A nanobody against a Pseudoalteromonas AIG2-like protein

A glutamate on a helix marks the binding site on this target, a gamma-glutamylcyclotransferase AIG2-like domain-containing protein from Pseudoalteromonas. The binder was a nanobody of 120 residues. All structures and effects on binding described here came from computational prediction, not laboratory measurement.

Target sequence: MTVYFNLAYGSNMSSNRLLARLPKAKRIGVAMVEGYKLAYHKKGFDDSGKCDAYYTGDKNDILLGVLYQITAEEKAILDQIEGPRYSICNLTVKHESGEHFDAYCYVANTLDHSLLPYDWYLQHVIAGAKEAQLPEHYVTKICQQVTQVDPDSERSQREFLIHKK

Starting nanobody: QVQLVESGGGMVQPGGSLRLSCAASGFTFSDYNMSWVRRAPGKGPEWVSDIGIGGVFIYYADSVKGRFTISRDNAKNTLYLQMNSLKPEDTALYYCVKIEFINGIEKESWGQGTQVTVSS

Predicted starting complex, target first:
């Protein structure tokens, strides 16, 4: 059976979101990749910024995420959910044990640097980062990201409620 | 009971080196991220460095990057901070801190601190 290692570095770091979509996914642990940093410049269909694994080439830039083992069927589901404005990037990641994995992540192929993430979207990223026990400095940087208010207040209320349990 | 006991502080001239240790007990040390935080006279706490559970994921404040090295020995339940090229502005009380997030809330356990004084 073919398995894939997905580096979830954005809103899918939260197990509430990921396991609801991929119930057979197995959490492998926290992993990092050098030369990338977290950005919010992927153009979402709702006219907000979404997470991107932004390649800088600077070894001082580090992206953290949660590594998940998923099936080929689960990968196909996730590809559909992530949609056409992400492309697949294959990369080697370093697990928190020191072991390296050949993994993939979703990288933005449609950018808009003028967009801000919605506040509820950033909360998904923050909640996932805290759940994963990422270093405080990394979590603080996520918390400092400037956001915009979602004009759809019903969507905003619904999305914020995911983290109340 | 969580206990964090720092040692290795002292007085040193500018350009000198010190190695701080933090002995941890009362919890499973290898399950938690650890930090060094310092408090200079008349100032609030300043984050110095973070280290992940495996000792692999490490971050530094810009003010200490390249001069300080954080490490841990999970078999000995000990956190370390090697401080090189010390400057007068590094003078502070240095604390070992256990950090975790519970239901989105940061929980911190602090040691008593060890004094580092950098003076001619």
């Amino acid at each position: 059976m073919t398995v894939y290692f997905n580096l979830a570095y954005g809103s899918n770091m939260s197990s509430n979101r990921l396991l609801a979509r991929l119930p057979k996914a197995k959490r492998i642990g926290v992993a990092m990749v050098e030369g990338y940093k977290l950005a919010y410049h992927k153009k979402g269909f709702d006219d907000s910024g979404k997470c991107d694994a932004y390649y800088t080439g600077d070894k001082n830039d580090i992206l953290l995420g949660v590594l998940y083992q998923i099936t080929a069927e689960e990968k196909a589901i996730l590809d559909q959910i992530e949609g056409p404005r992400y492309s697949i990037c294959n990369l080697t990641v370093k697990h928190e044990s020191g072991e390296h994995f050949d993994a993939y992540c979703y990288v933005a192929n449609t950018l808009d640097h003028s967009l801000l993430p919605y506040d509820w979207y950033l909360q998904h990223v923050i909640a996932g980062a805290k759940e994963a026990q990422l270093p405080e400095h990394y979590v603080t940087k996520i918390c400092q990201q400037v956001t915009q208010v979602d004009p759809d207040s019903e969507r905003s209320q619904r999305e914020f409620l995911i983290h109340k349990k | 009971q969580v206990q964090l006991v720092e040692s290795g502080g002292g007085m040193v001239q500018p350009g000198g080196s010190l190695r701080l240790s933090c002995a941890a007990s009362g919890f499973t040390f290898s399950d938690y991220n650890m930090s060094w935080v310092r408090r200079a006279p008349g100032k609030g706490p300043e984050w110095v460095s973070d280290i992940g559970i495996g000792g692999v994921f490490i971050y530094y404040a810009d003010s200490v990057k390249g001069r300080f090295t954080i490490s841990r020995d999970n078999a000995k339940n000990t956190l370390y901070l090697q401080m090189n090229s010390l400057k007068p502005e590094d003078t502070a009380l240095y604390y070992c801190v256990k950090i975790e997030f519970i239901n989105g809330i940061e929980k911190e356990s602090w040691g008593q601190g060890t004094q580092v004084t950098v003076s001619s």

Numbering runs sequentially along each chain, with no antibody scheme. The glutamate, target E136, lay against nanobody I99 and F101 and near nanobody D50 and E106. CDR3 covered the helical side of the site, while F57 of CDR2 rested on target strand residues V30, A31, M32, L64 and H95. Each mutant was compared with its parent, the best design up to that point.

The first mutant combined I99→V and G104→N in CDR3, and its predicted interaction with the target was essentially unaffected. Valine still lay against target E136, and asparagine kept the hydrogen bond to target K130, which used the nanobody backbone and required no particular side chain. Elsewhere, a hydrogen bond to target H137 appeared and some packing on target L64 and E96 was lost. The starting design remained the parent.

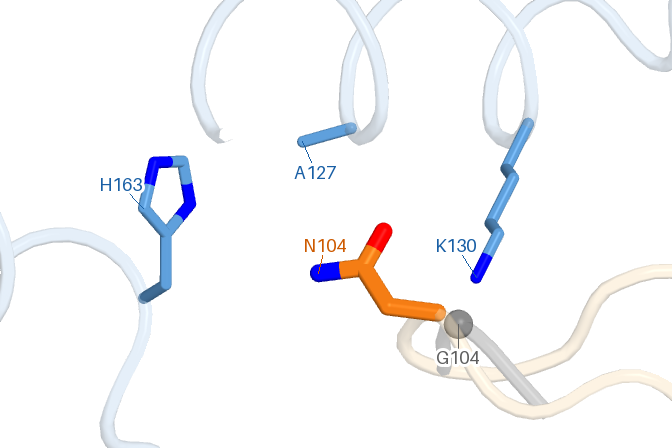
G104→N beside target A127, K130 and H163, with the old side chain gray, the new one orange and target residues blue. Dashes in these pictures mark polar contacts in a single prediction; the text goes by what most predictions agree on, which may be fewer bonds.

The computed effect of D50→E with G54→D in CDR2 was severely detrimental. D50 had touched target P135 and hydrogen-bonded to the backbone of E136 and H137, while G54 had grazed target E96. The mutant could not be placed reliably. A longer side chain may have spoiled those bonds, or the new aspartate may have repelled E96.

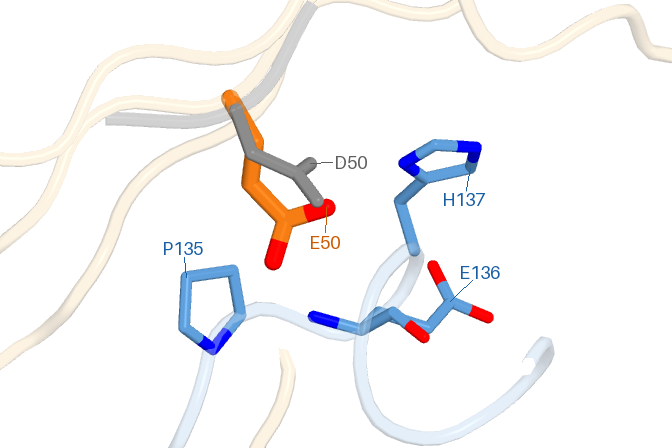
D50→E overlaid on the parent's pose, with target P135, E136 and H137.

For I99→K with F101→Q, the verdict was greatly reduced predicted binding. Both original residues had touched target E136, and the phenylalanine ring had also covered target K130, Q133 and V139. No dependable complex emerged. Any attraction between lysine and E136 was presumably too little to replace the nonpolar packing.

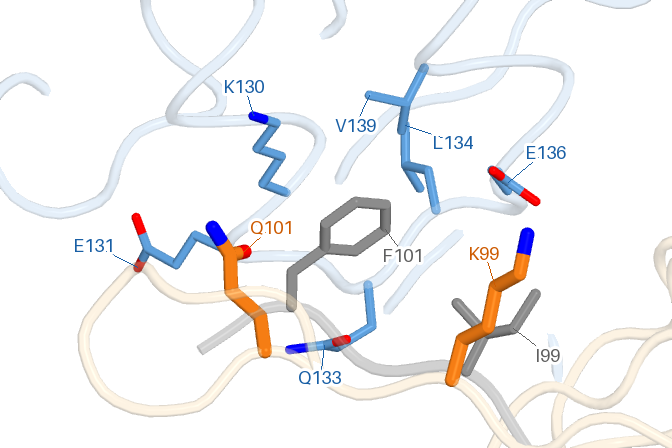
I99→K and F101→Q overlaid on the parent's pose, near target K130, Q133, E136 and V139.

A mutant carrying F101→Y and E106→R was set against the parent, and its modelled binding was superior. Tyrosine stayed against target K130 and V139 and kept the backbone hydrogen bond to Q133, but traded packing on Q133 and E136 for a hydrogen bond to E136. Arginine replaced a like charge near that same glutamate with a salt bridge. Either substitution could explain the gain, which came despite the loss of a few other contacts, including the bond from G104 to target K130. This mutant became the parent.

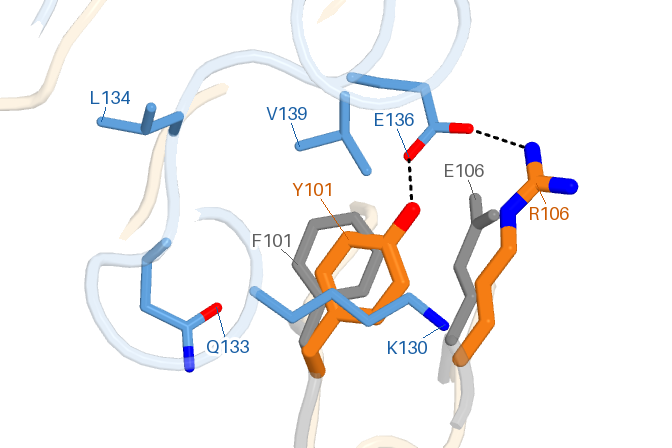
F101→Y and E106→R with target K130, Q133, E136 and V139.

The predicted consequence of I53→R with G104→L was a gain in complex formation. Isoleucine had scarcely reached E96 in a target loop, whereas arginine formed a salt bridge to it, albeit near the positive target R27. Leucine settled against target A127 and K130, and the backbone bond to K130 returned. Both plausibly helped by engaging poorly contacted surface, and both were carried forward.

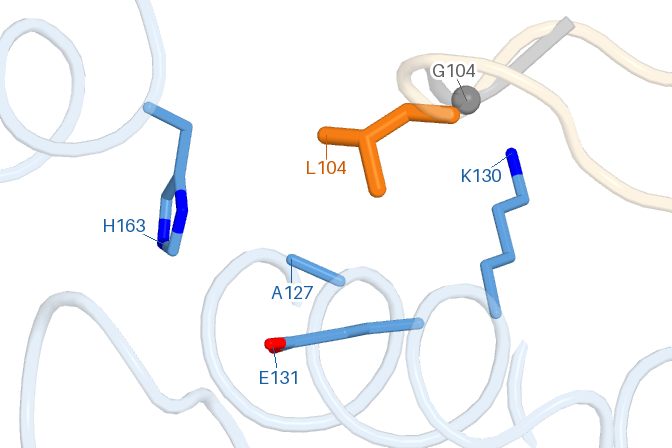
G104→L with target A127, K130, E131 and H163.

With N33→T in CDR1 and V56→L in CDR2, the modelled interaction suffered badly. Threonine preserved the hydrogen bond to the backbone of target Q133 and added contact with P135. Valine had rested on target K94 and E96, but leucine only brushed that stretch, and neighbouring F57 lost contact with target H95. Leucine may have fitted poorly, although threonine could share the blame.

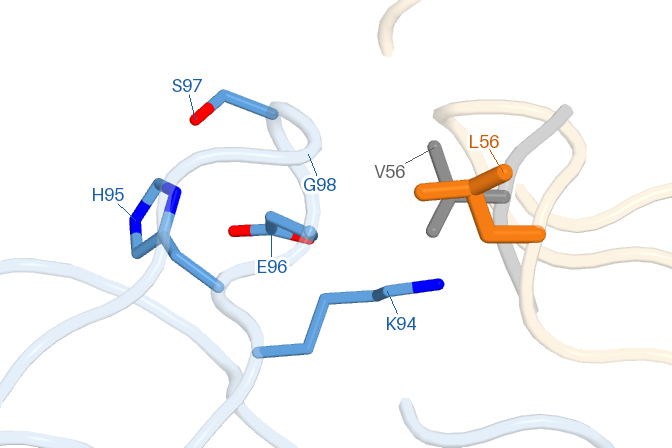
V56→L beside target residues K94 through G98.

The effect of I99→V with L104→N on predicted binding was detrimental. Both positions kept their target partners, E136 for one and A127 and K130 for the other, so the contacts did not explain the decline. Since the same pair had been tolerated when asparagine replaced glycine, the cost may have lain in giving up leucine.

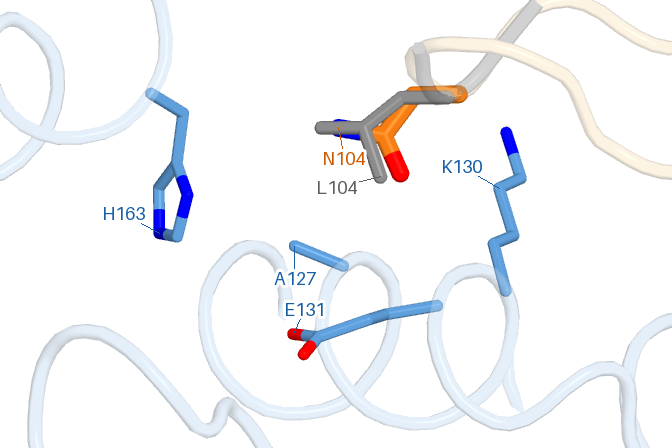
L104→N with target A127, K130, E131 and H163.

The verdict on L104→Q with R106→K was improved computed binding. Glutamine retained leucine's contacts and added a hydrogen bond to the backbone of target A127, while lysine maintained the salt bridge to target E136. The added bond offered a plausible explanation, though neither substitution was tested alone. This mutant became the new parent.

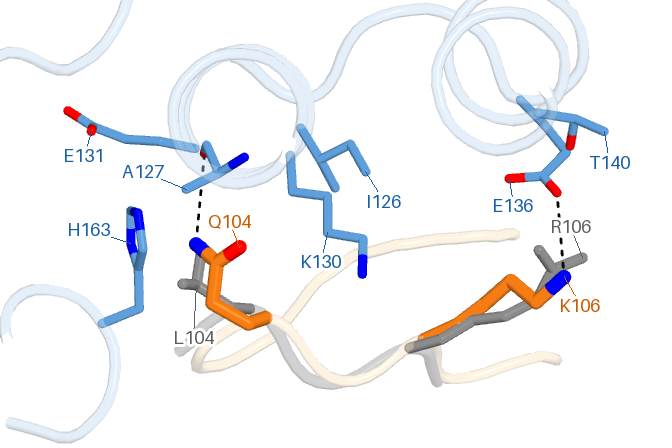
L104→Q and R106→K with target I126, A127, K130 and E136.

Compared with that parent, the mutant bearing Y101→F and Q104→N was predicted to bind less well. Phenylalanine packed broadly but had no hydroxyl to offer target E136. Asparagine, one methylene shorter than glutamine, still touched target A127 but no longer bonded to its backbone. Packing apparently could not make up for the missing hydrogen bonds.

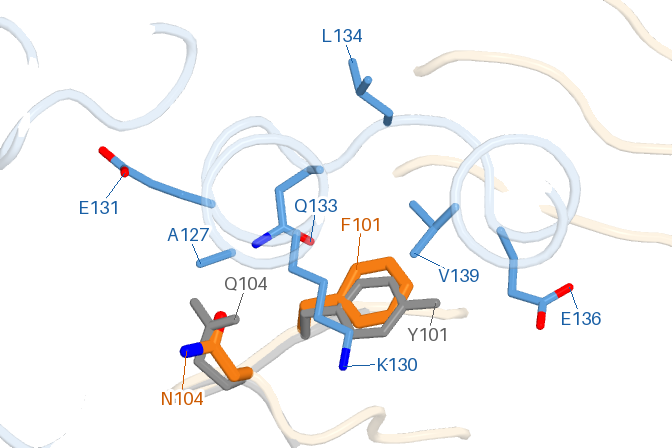
Y101→F and Q104→N with target A127, K130, Q133, E136 and V139.

For N33→S with I99→R, the expected consequence was a large loss of binding. Serine gave up the hydrogen bond to target Q133, and nanobody Q104 lost its bond to target A127. Arginine lay against target E136, as isoleucine had, without forming a salt bridge. Proximity alone does not ensure that opposite charges pair.

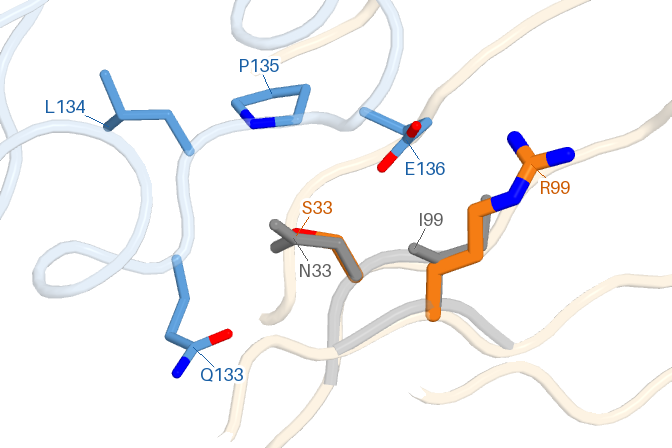
N33→S and I99→R with target Q133, L134, P135 and E136.

When N33→S was paired instead with Q104→N, the predicted interaction again suffered heavily. Both shorter side chains lost hydrogen bonds to the target backbone, at Q133 and A127 respectively. Q104→N had accompanied a milder decline earlier, so serine, common to both of these steep losses, was the likelier main cause.

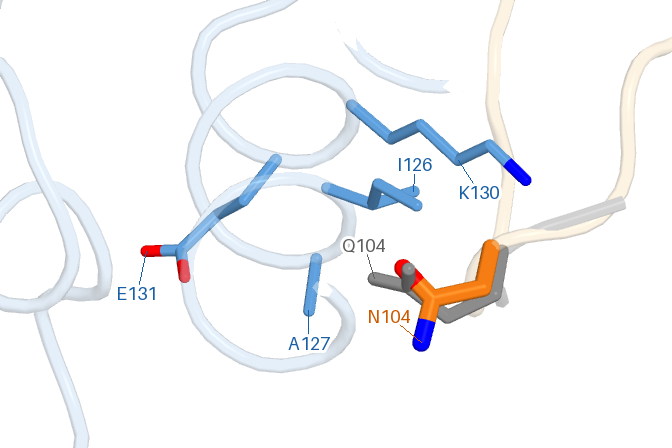
Q104→N with target I126, A127, K130 and E131.

The modelled effect of Y59→P with Y101→R was strongly detrimental. Y59 had covered target L64 and P135, and Y101 had spanned target K130, E136 and V139. With both rings gone, no trustworthy arrangement was found. Lost aromatic packing was a likely reason, and proline may also have distorted the nanobody backbone.

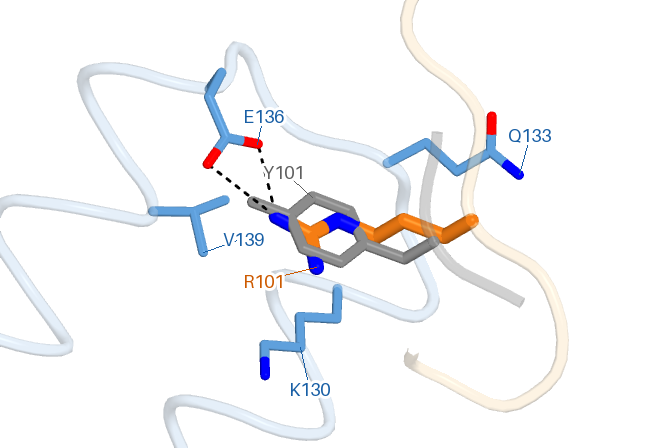
Y101→R overlaid on the parent's pose, with target K130, Q133, E136 and V139.

For Y101→N with Q104→R, the prediction was sharply reduced binding. The substitutions removed the ring lying on target K130 and V139 and the amide bonded to target A127, and the mutant's position on the target was uncertain. Every nonaromatic replacement at nanobody position 101 had ended this way, suggesting a need for the ring, although each came with a second substitution.

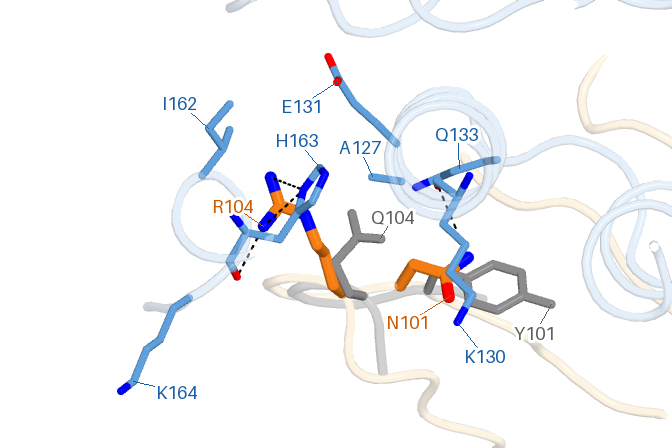
Y101→N and Q104→R overlaid on the parent's pose, near target A127, K130, E131 and Q133.

Set against the parent, the mutant with V56→R and Y101→F showed inferior computed binding. Arginine exchanged valine's packing for contact with target S97 and G98 and hydrogen bonds to the backbone of E96 and S97. Meanwhile nanobody F57 lost target H95, and phenylalanine again forfeited the hydrogen bond to target E136. These losses seemingly outweighed the new bonds.

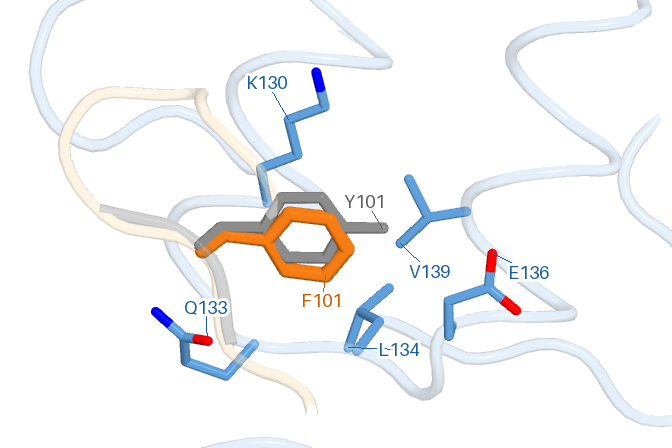
Y101→F with target K130, Q133, L134, E136 and V139.

The predicted consequence of N33→T with S35→K was a loss in binding. Threonine kept the bond to target Q133, and lysine formed a salt bridge with target E136, which serine had hardly reached. However, nanobody Y101 and Q104 lost their hydrogen bonds to target E136 and A127, so lysine may have displaced an existing partner of the glutamate. F57 also lost target H95, as in the earlier threonine mutant. The parent was retained.

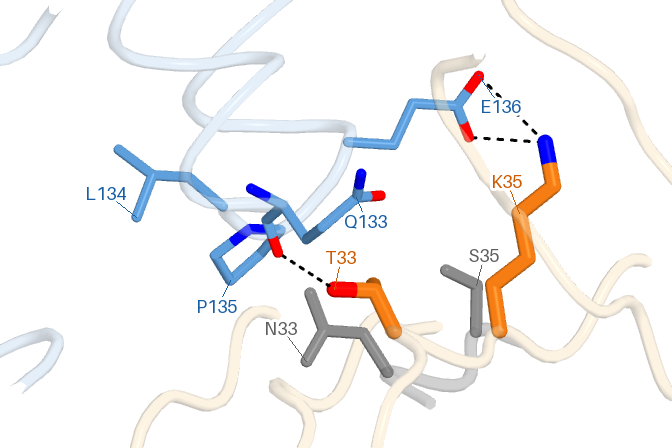
N33→T and S35→K with target Q133, L134, P135 and E136.

The best design overall was the eighth mutant, which differed from the start by I53→R, F101→Y, G104→Q and E106→K. Its interface was modelled with confidence, and its predicted binding was far better than that of the starting nanobody.

Final nanobody: QVQLVESGGGMVQPGGSLRLSCAASGFTFSDYNMSWVRRAPGKGPEWVSDIGRGGVFIYYADSVKGRFTISRDNAKNTLYLQMNSLKPEDTALYYCVKIEYINQIKKESWGQGTQVTVSS

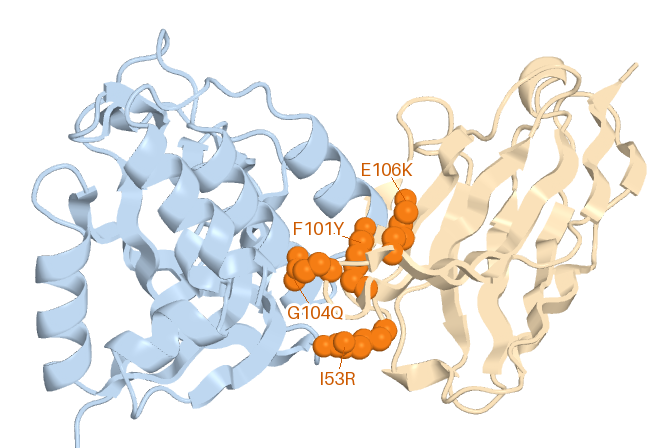
The whole final complex, with the target pale blue, the nanobody pale orange and side chains that differ from the start as orange spheres.

The predictions favored a binder that met target E136 with a positive side chain at position 106 and a tyrosine at 101, whose ring also lay on target K130 and V139. They favored amides able to reach the target backbone, N33 for Q133 and Q104 for A127, and an arginine at 53 opposite target E96. The rest of the preferred interface comprised nanobody D50 against the backbone of target H137, nonpolar V56 and I99, and aromatic W47, F57 and Y59, although W47 and F57 were never varied.

As far as paired substitutions could show, the changes to avoid were removing the ring at 101, replacing the asparagine at 33, shortening the glutamine at 104, enlarging residue 56 and placing proline at 59. Lengthening D50 while adding an acid at 54 was also disfavored, as were the mutants that brought a positive charge toward target E136 from position 35 or 99.